# Nanobody mutations against a DUF3575 domain-containing protein

The starting design is a nanobody (VHH) modelled against a DUF3575 domain-containing protein from the FCB group. All structures and binding effects here are model predictions, and experiments might show otherwise.

Target sequence: MRKSPEEVTGKAARYRTDKTHNRRNSMRTAITILILLTAVSFAEEFNRHSFSIAFMPYPEAYRYPDVAYEYAFTKNDAIGFSTTLGVVNRFAYTRKIGYFCLAAGIGYASANLDIDDATRLYTVTAEYRQSFGDNFYTKLVAGGLFASDLPEDMPWIPILQLGFGYGF

Starting nanobody: QVQLVETGGGLVQPGGSLRLSCTASGFISKSFPVTWYRQAPGKQRELVAVIIPVYGYTNYTDSVRGRFTISRDNTKNMVYLQMNSLKPEDTAVYYCNVNKNDSWGQGTQVTVSS

Residues are numbered sequentially along each chain, with no antibody scheme. The nanobody's F32 in CDR1 and Y55 in CDR2 lie on a hydrophobic patch that includes target V88 and L145. Binder Y57 rests against target Y58, I157 and P158, while framework L47 covers target loop residues P151 and M154. Framework R72 forms a salt bridge with target E60.

Each candidate is made from, and compared with, the best design so far, called the parent sequence. All mutations are in the binder.

Candidate 1. With Y55L+G56D in CDR2, predicted binding drops sharply. Y55 gives up its contacts with target M56, T84, V88, L145 and I157, and both new side chains lie against target Y62 in a shifted pose. Binder F32 also leaves target V88, A109 and L145. Uncovering this hydrophobic patch probably costs, but the two mutations cannot be judged separately.

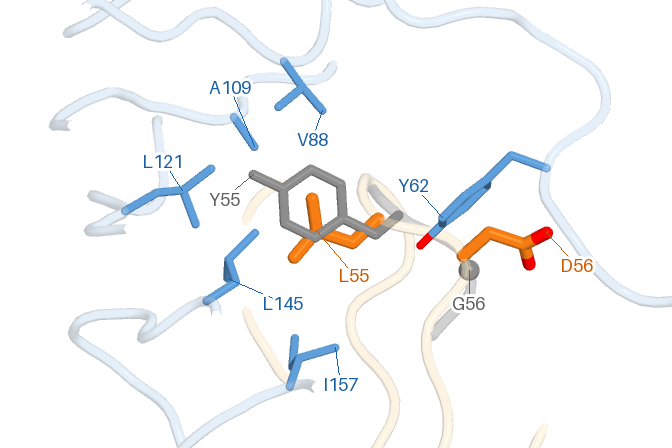
Y55L+G56D near target Y62, V88, L145 and I157, with the old binder laid onto the new pose, old side chains gray, new ones orange and target residues blue. Dashes in these pictures mark polar contacts in a single prediction; some don't hold up in repeat predictions, and the text doesn't count them.

Candidate 2. N99I in CDR3 is predicted to destabilize the complex greatly. The asparagine only grazes the target, whereas isoleucine sits against target T119, D149 and L150. The pose moves, however, and binder F32 loses target V88, T119 and L145. The branched hydrophobic side chain may be competing for the surface F32 occupies.

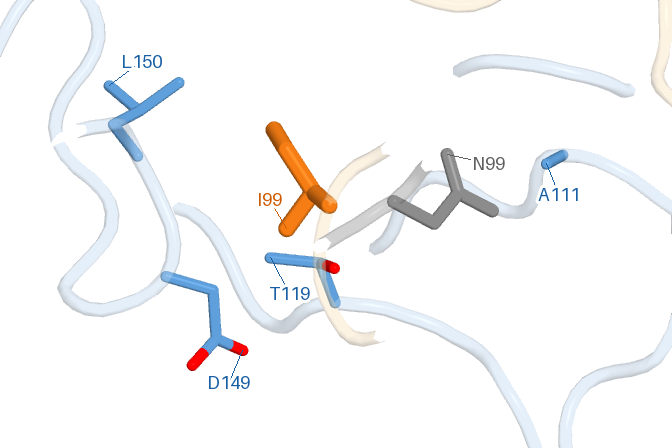
N99I with target A111, T119, D149 and L150.

Candidate 3. F27L+F32S in CDR1 is a large loss for modelled binding. The backbone hydrogen bond from position 27 to target N112 goes, as does the broad hydrophobic contact of F32, and neither replacement touches the target consistently. As the binder shifts, its L47 and V50 also come off target P151, with a few new hydrogen bonds from CDR1 apparently too little to compensate.

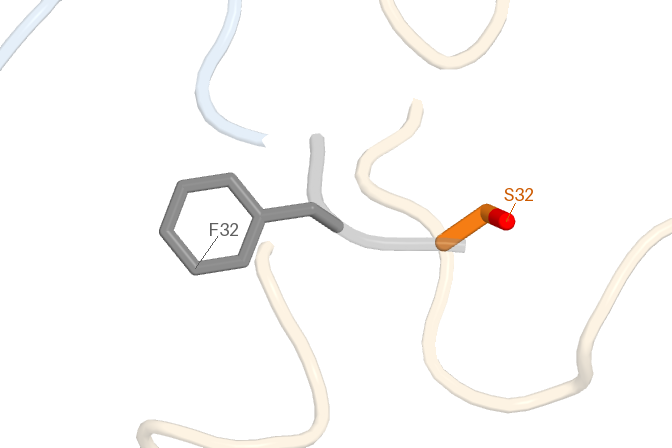
F32S, with the old binder laid onto the new pose and no target residue near enough to draw.

Candidate 4. Swapping in P53T+Y57L in CDR2 gives a much weaker predicted binder. Position 53 goes from brushing target Y64 to no lasting contact. L57 keeps target Y58 and I157 and adds M56, but loses P158. The pose changes and binder F32 slips off target V88, L145 and L150, which could reflect the smaller side chain at 57, a loop loosened without its proline, or both.

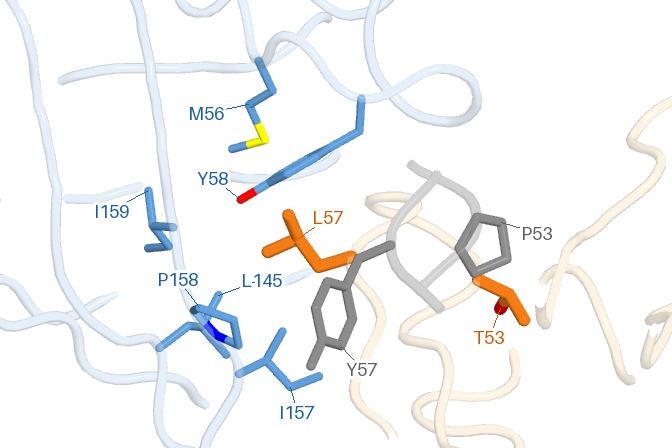
P53T+Y57L with target M56, Y58, L145, I157 and P158.

Candidate 5. With F32Y+Y55P present, the binder's hold is predicted to tighten. Both positions leave the hydrophobic patch: Y32 only skims target T119, and P55 lies against target Y64. In the new pose, binder S31 hydrogen bonds to the backbone of target D117 and, through its own backbone, to target T119. The gain seems to come from reseating the binder, though neither mutation can be credited alone. This becomes the parent sequence.

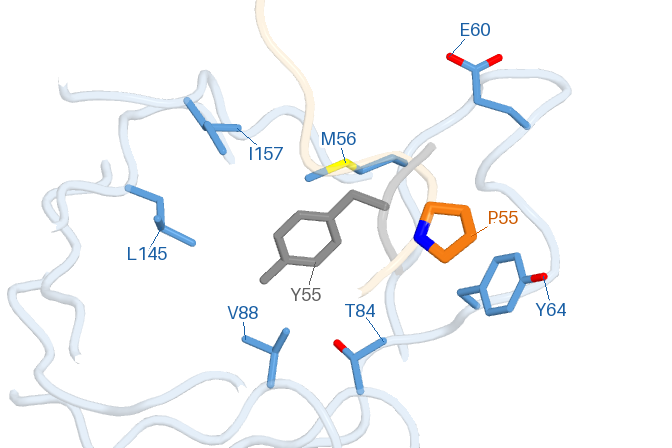
Y55P with target M56, Y64, T84, V88, L145 and I157.

Candidate 6. With P53L, modelled binding holds about steady. Proline now touches target A109 and A111; leucine keeps A109 and trades A111 for V87 and S110. Neighbouring binder V54 loses target V88, and the exchanges appear to cancel. The parent sequence keeps P53.

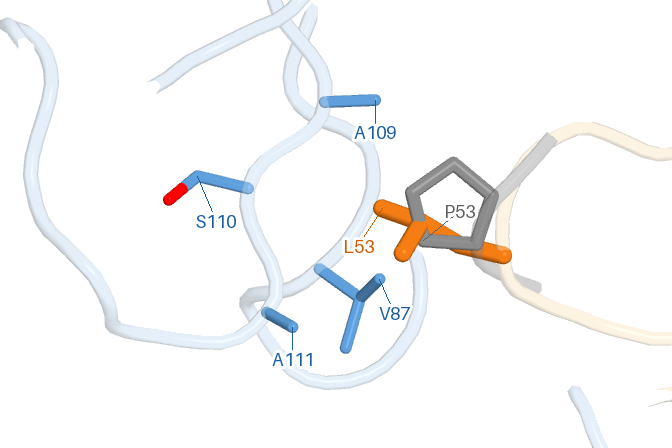
P53L with target V87, A109, S110 and A111.

Candidate 7. I52M+N59L in CDR2 strongly destabilizes the predicted complex. Methionine retains target I157 and also reaches L150. Leucine, however, cannot make the hydrogen bond from N59 to the backbone of target W156, and it loses target I157, while binder V50 loses target M154. The missing hydrogen bond is a plausible cause, although I52M may contribute.

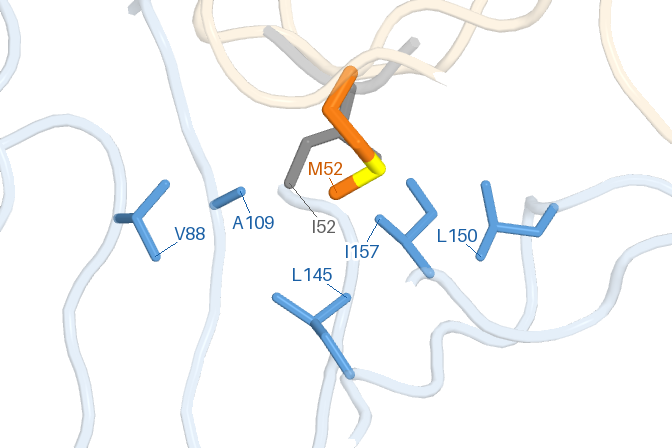
I52M with target V88, A109, L145, L150 and I157.

Candidate 8. V54W in CDR2 is a major loss for predicted binding. Valine touches target strand residues V87 and V88, but tryptophan reaches only V87. Binder P53 loses target A109, and binder S31 loses its hydrogen bond to the backbone of target D117. The broad, rigid ring probably fits this spot poorly and disturbs its neighbours.

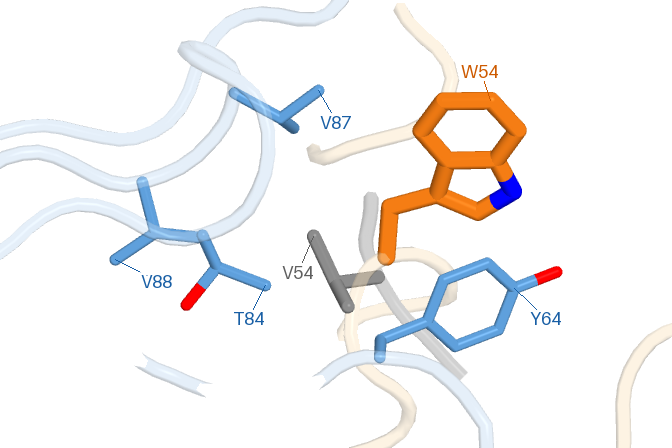
V54W with target Y64, T84, V87 and V88.

Candidate 9. Swapping in S29Y in CDR1 leaves an about equally good binder in the model. The serine's hydrogen bond to target D117 disappears and tyrosine finds no regular partner, suggesting that this bond adds little. The parent sequence keeps S29.

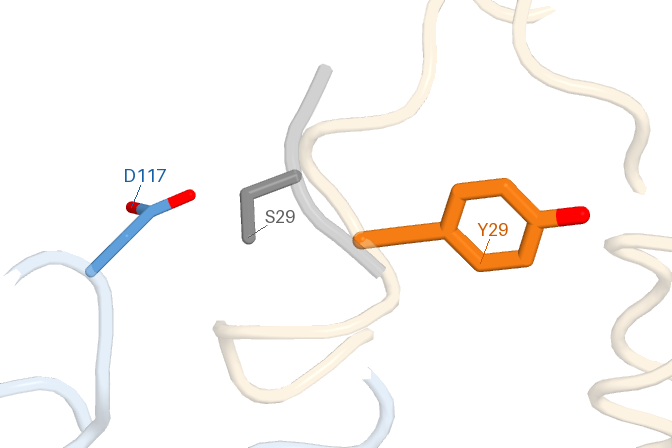
S29Y with target D117.

Candidate 10. With K30G+P55Y present, the modelled hold loosens drastically. In the parent sequence, K30 touches target A111 and P55 touches target Y64. The candidate cannot be placed on the target reliably, so contacts do not explain the result or show which mutation is responsible.

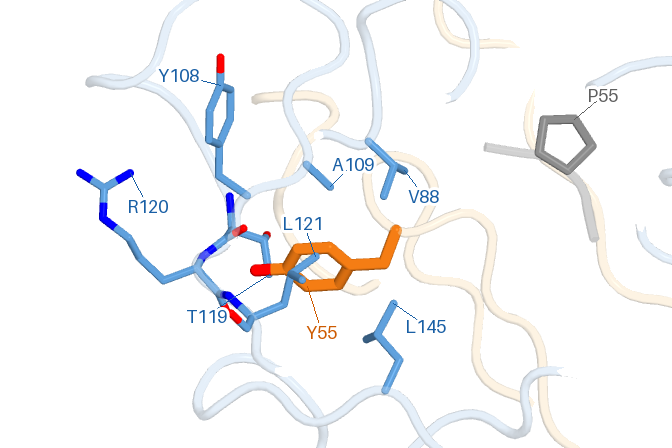
P55Y, laid onto the earlier design's pose, near target V88, A109, T119 and L145.

Candidate 11. With P33Q+I52S, predicted binding falls steeply. Q33 in CDR1 keeps target D149 and L150 and adds a hydrogen bond to the D149 backbone, but loses target T119. S52 hardly reaches target I157, which the isoleucine covers, and binder N59 loses I157 too. The new polar contact apparently cannot repay the lost packing.

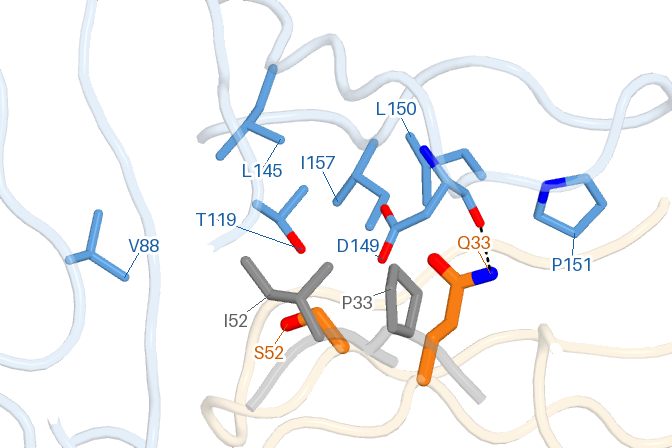
P33Q+I52S with target T119, D149, L150 and I157.

Candidate 12. T58L in CDR2 is computed to destabilize the complex severely. Both side chains only graze target I157 and P158, and leucine also brushes E60, so local contacts explain little. The effect may be indirect, since binder S31 loses target D117 and binder P33 loses target T119.

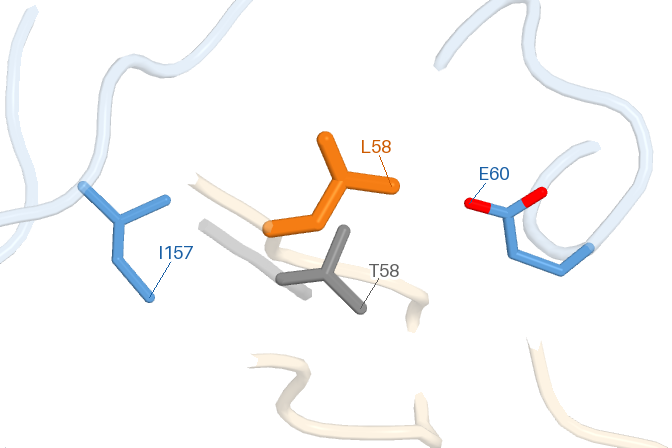
T58L with target E60 and I157.

Candidate 13. V54M is a gain for predicted binding. Methionine keeps the valine's contacts with target V87 and V88 and extends to Y64 and T84. Binder Y57 gains target V88 and binder V50 gains target L150, although binder P53 loses target A109. A slender, flexible side chain can probably follow this surface where tryptophan cannot. The new parent sequence carries V54M alongside F32Y+Y55P.

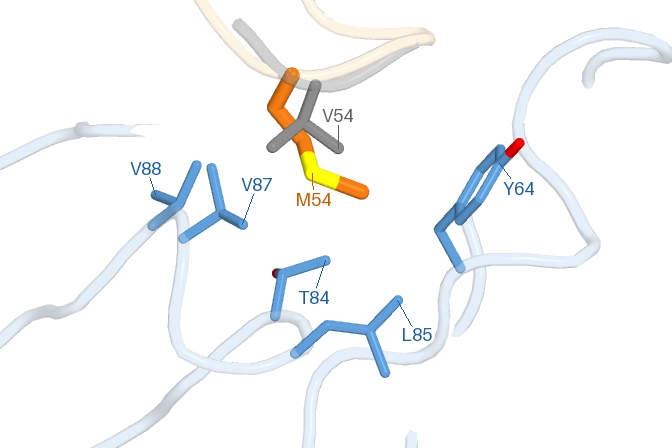
V54M with target Y64, T84, L85, V87 and V88.

Candidate 14. Swapping in Y57F leaves predicted binding strength essentially unchanged. The ring still lies against target M56, V88, L145 and I157, and only the hydrogen bond to target T84 is lost. Ring packing therefore seems to matter more than the hydroxyl. The parent sequence keeps Y57.

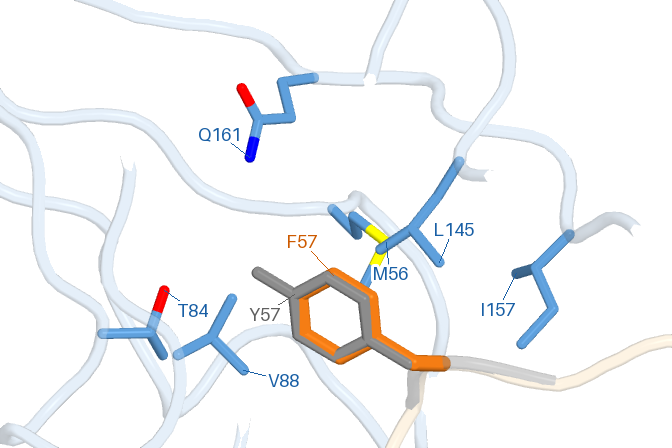
Y57F with target M56, T84, V88, L145 and I157.

Candidate 15. With N59F present, the binder's hold is expected to loosen greatly. Phenylalanine keeps only target M154, losing I157, P158 and the hydrogen bond to the W156 backbone. CDR1 also rearranges its hydrogen bonds. Together with candidate 7, this suggests that the exposed target backbone wants a small polar partner.

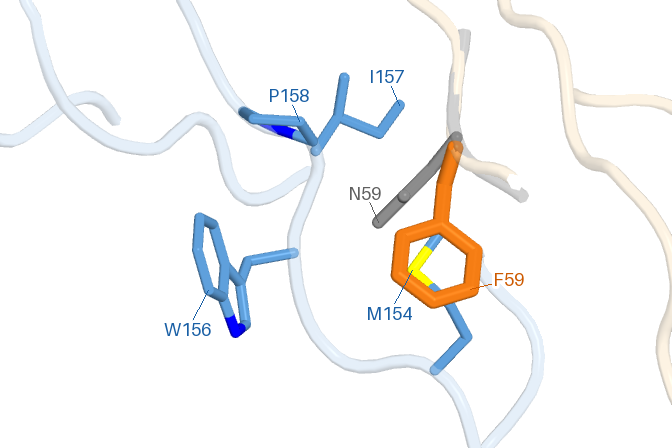
N59F with target M154, W156, I157 and P158.

Candidate 16. With G56Q, modelled binding drops. Glycine sits just within reach of target M56, Y58, E60 and A61, while glutamine makes no persistent contact. Binder K30 loses its backbone hydrogen bond with target A111, and binder S31 loses its bond to the side chain of target D117. The CDR2 turn may need glycine's small size or backbone freedom.

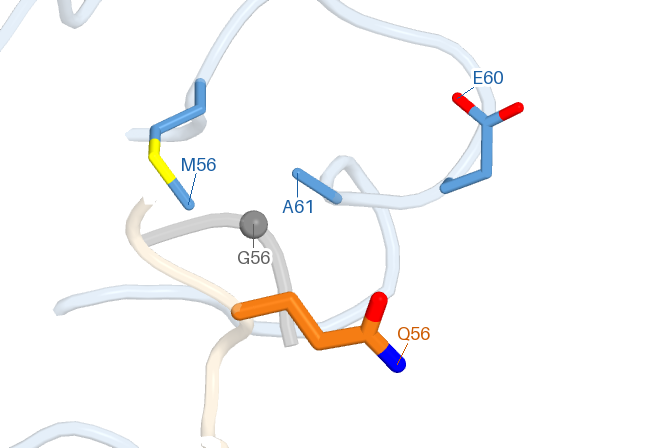
G56Q with target M56, E60 and A61.

Candidate 17. Y57A+N99F heavily destabilizes the modelled complex. Alanine keeps only target I157, giving up M56, V88, L145 and the hydrogen bond to T84. F99 still touches target D149 but cannot make the asparagine's hydrogen bonds to the backbone of target S148 and L150. CDR1 also loses backbone pairing with target A111 and T119. Either mutation could account for the result.

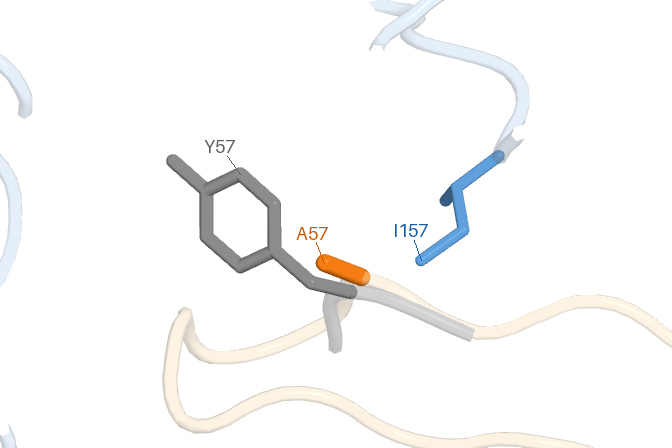
Y57A near target I157, with the old binder laid onto the new pose.

The best design overall is candidate 13, which carries F32Y+V54M+Y55P. It is predicted to bind far better than the starting design, and its interface is modelled with confidence.

Final nanobody: QVQLVETGGGLVQPGGSLRLSCTASGFISKSYPVTWYRQAPGKQRELVAVIIPMPGYTNYTDSVRGRFTISRDNTKNMVYLQMNSLKPEDTAVYYCNVNKNDSWGQGTQVTVSS

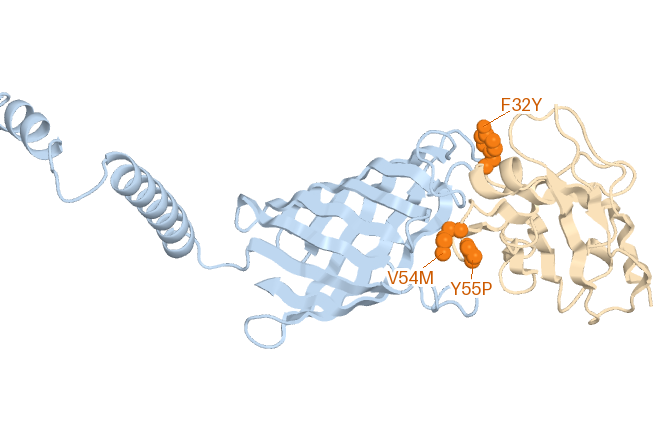
The whole final complex, with the target pale blue, the binder pale orange and side chains that differ from the start as orange spheres.

The predictions favor a binder that covers the target's hydrophobic strands and hydrogen bonds to the backbone around them. They favor flexible methionine at binder position 54, across target Y64, T84, V87 and V88, and an aromatic ring at 57, against target M56, V88, L145 and I157. Y32 and P55 are favored as a pair. Binder P33, L47, V50 and I52 supply nonpolar cover for target L150, P151, M154 and I157.

The favored polar contacts come from binder K30 and S31, along target A111, D117 and T119, and from asparagines at 59 and 99, which reach the backbone of target W156 and of S148 and L150 respectively. S29Y, P53L and Y57F are each tolerated. The predictions argue against tryptophan at 54, leucine at 58, replacing the glycine at 56, and hydrophobic side chains at 59 or 99. Shrinking 52 or 57 also looks unfavorable, though that evidence comes only from paired mutations.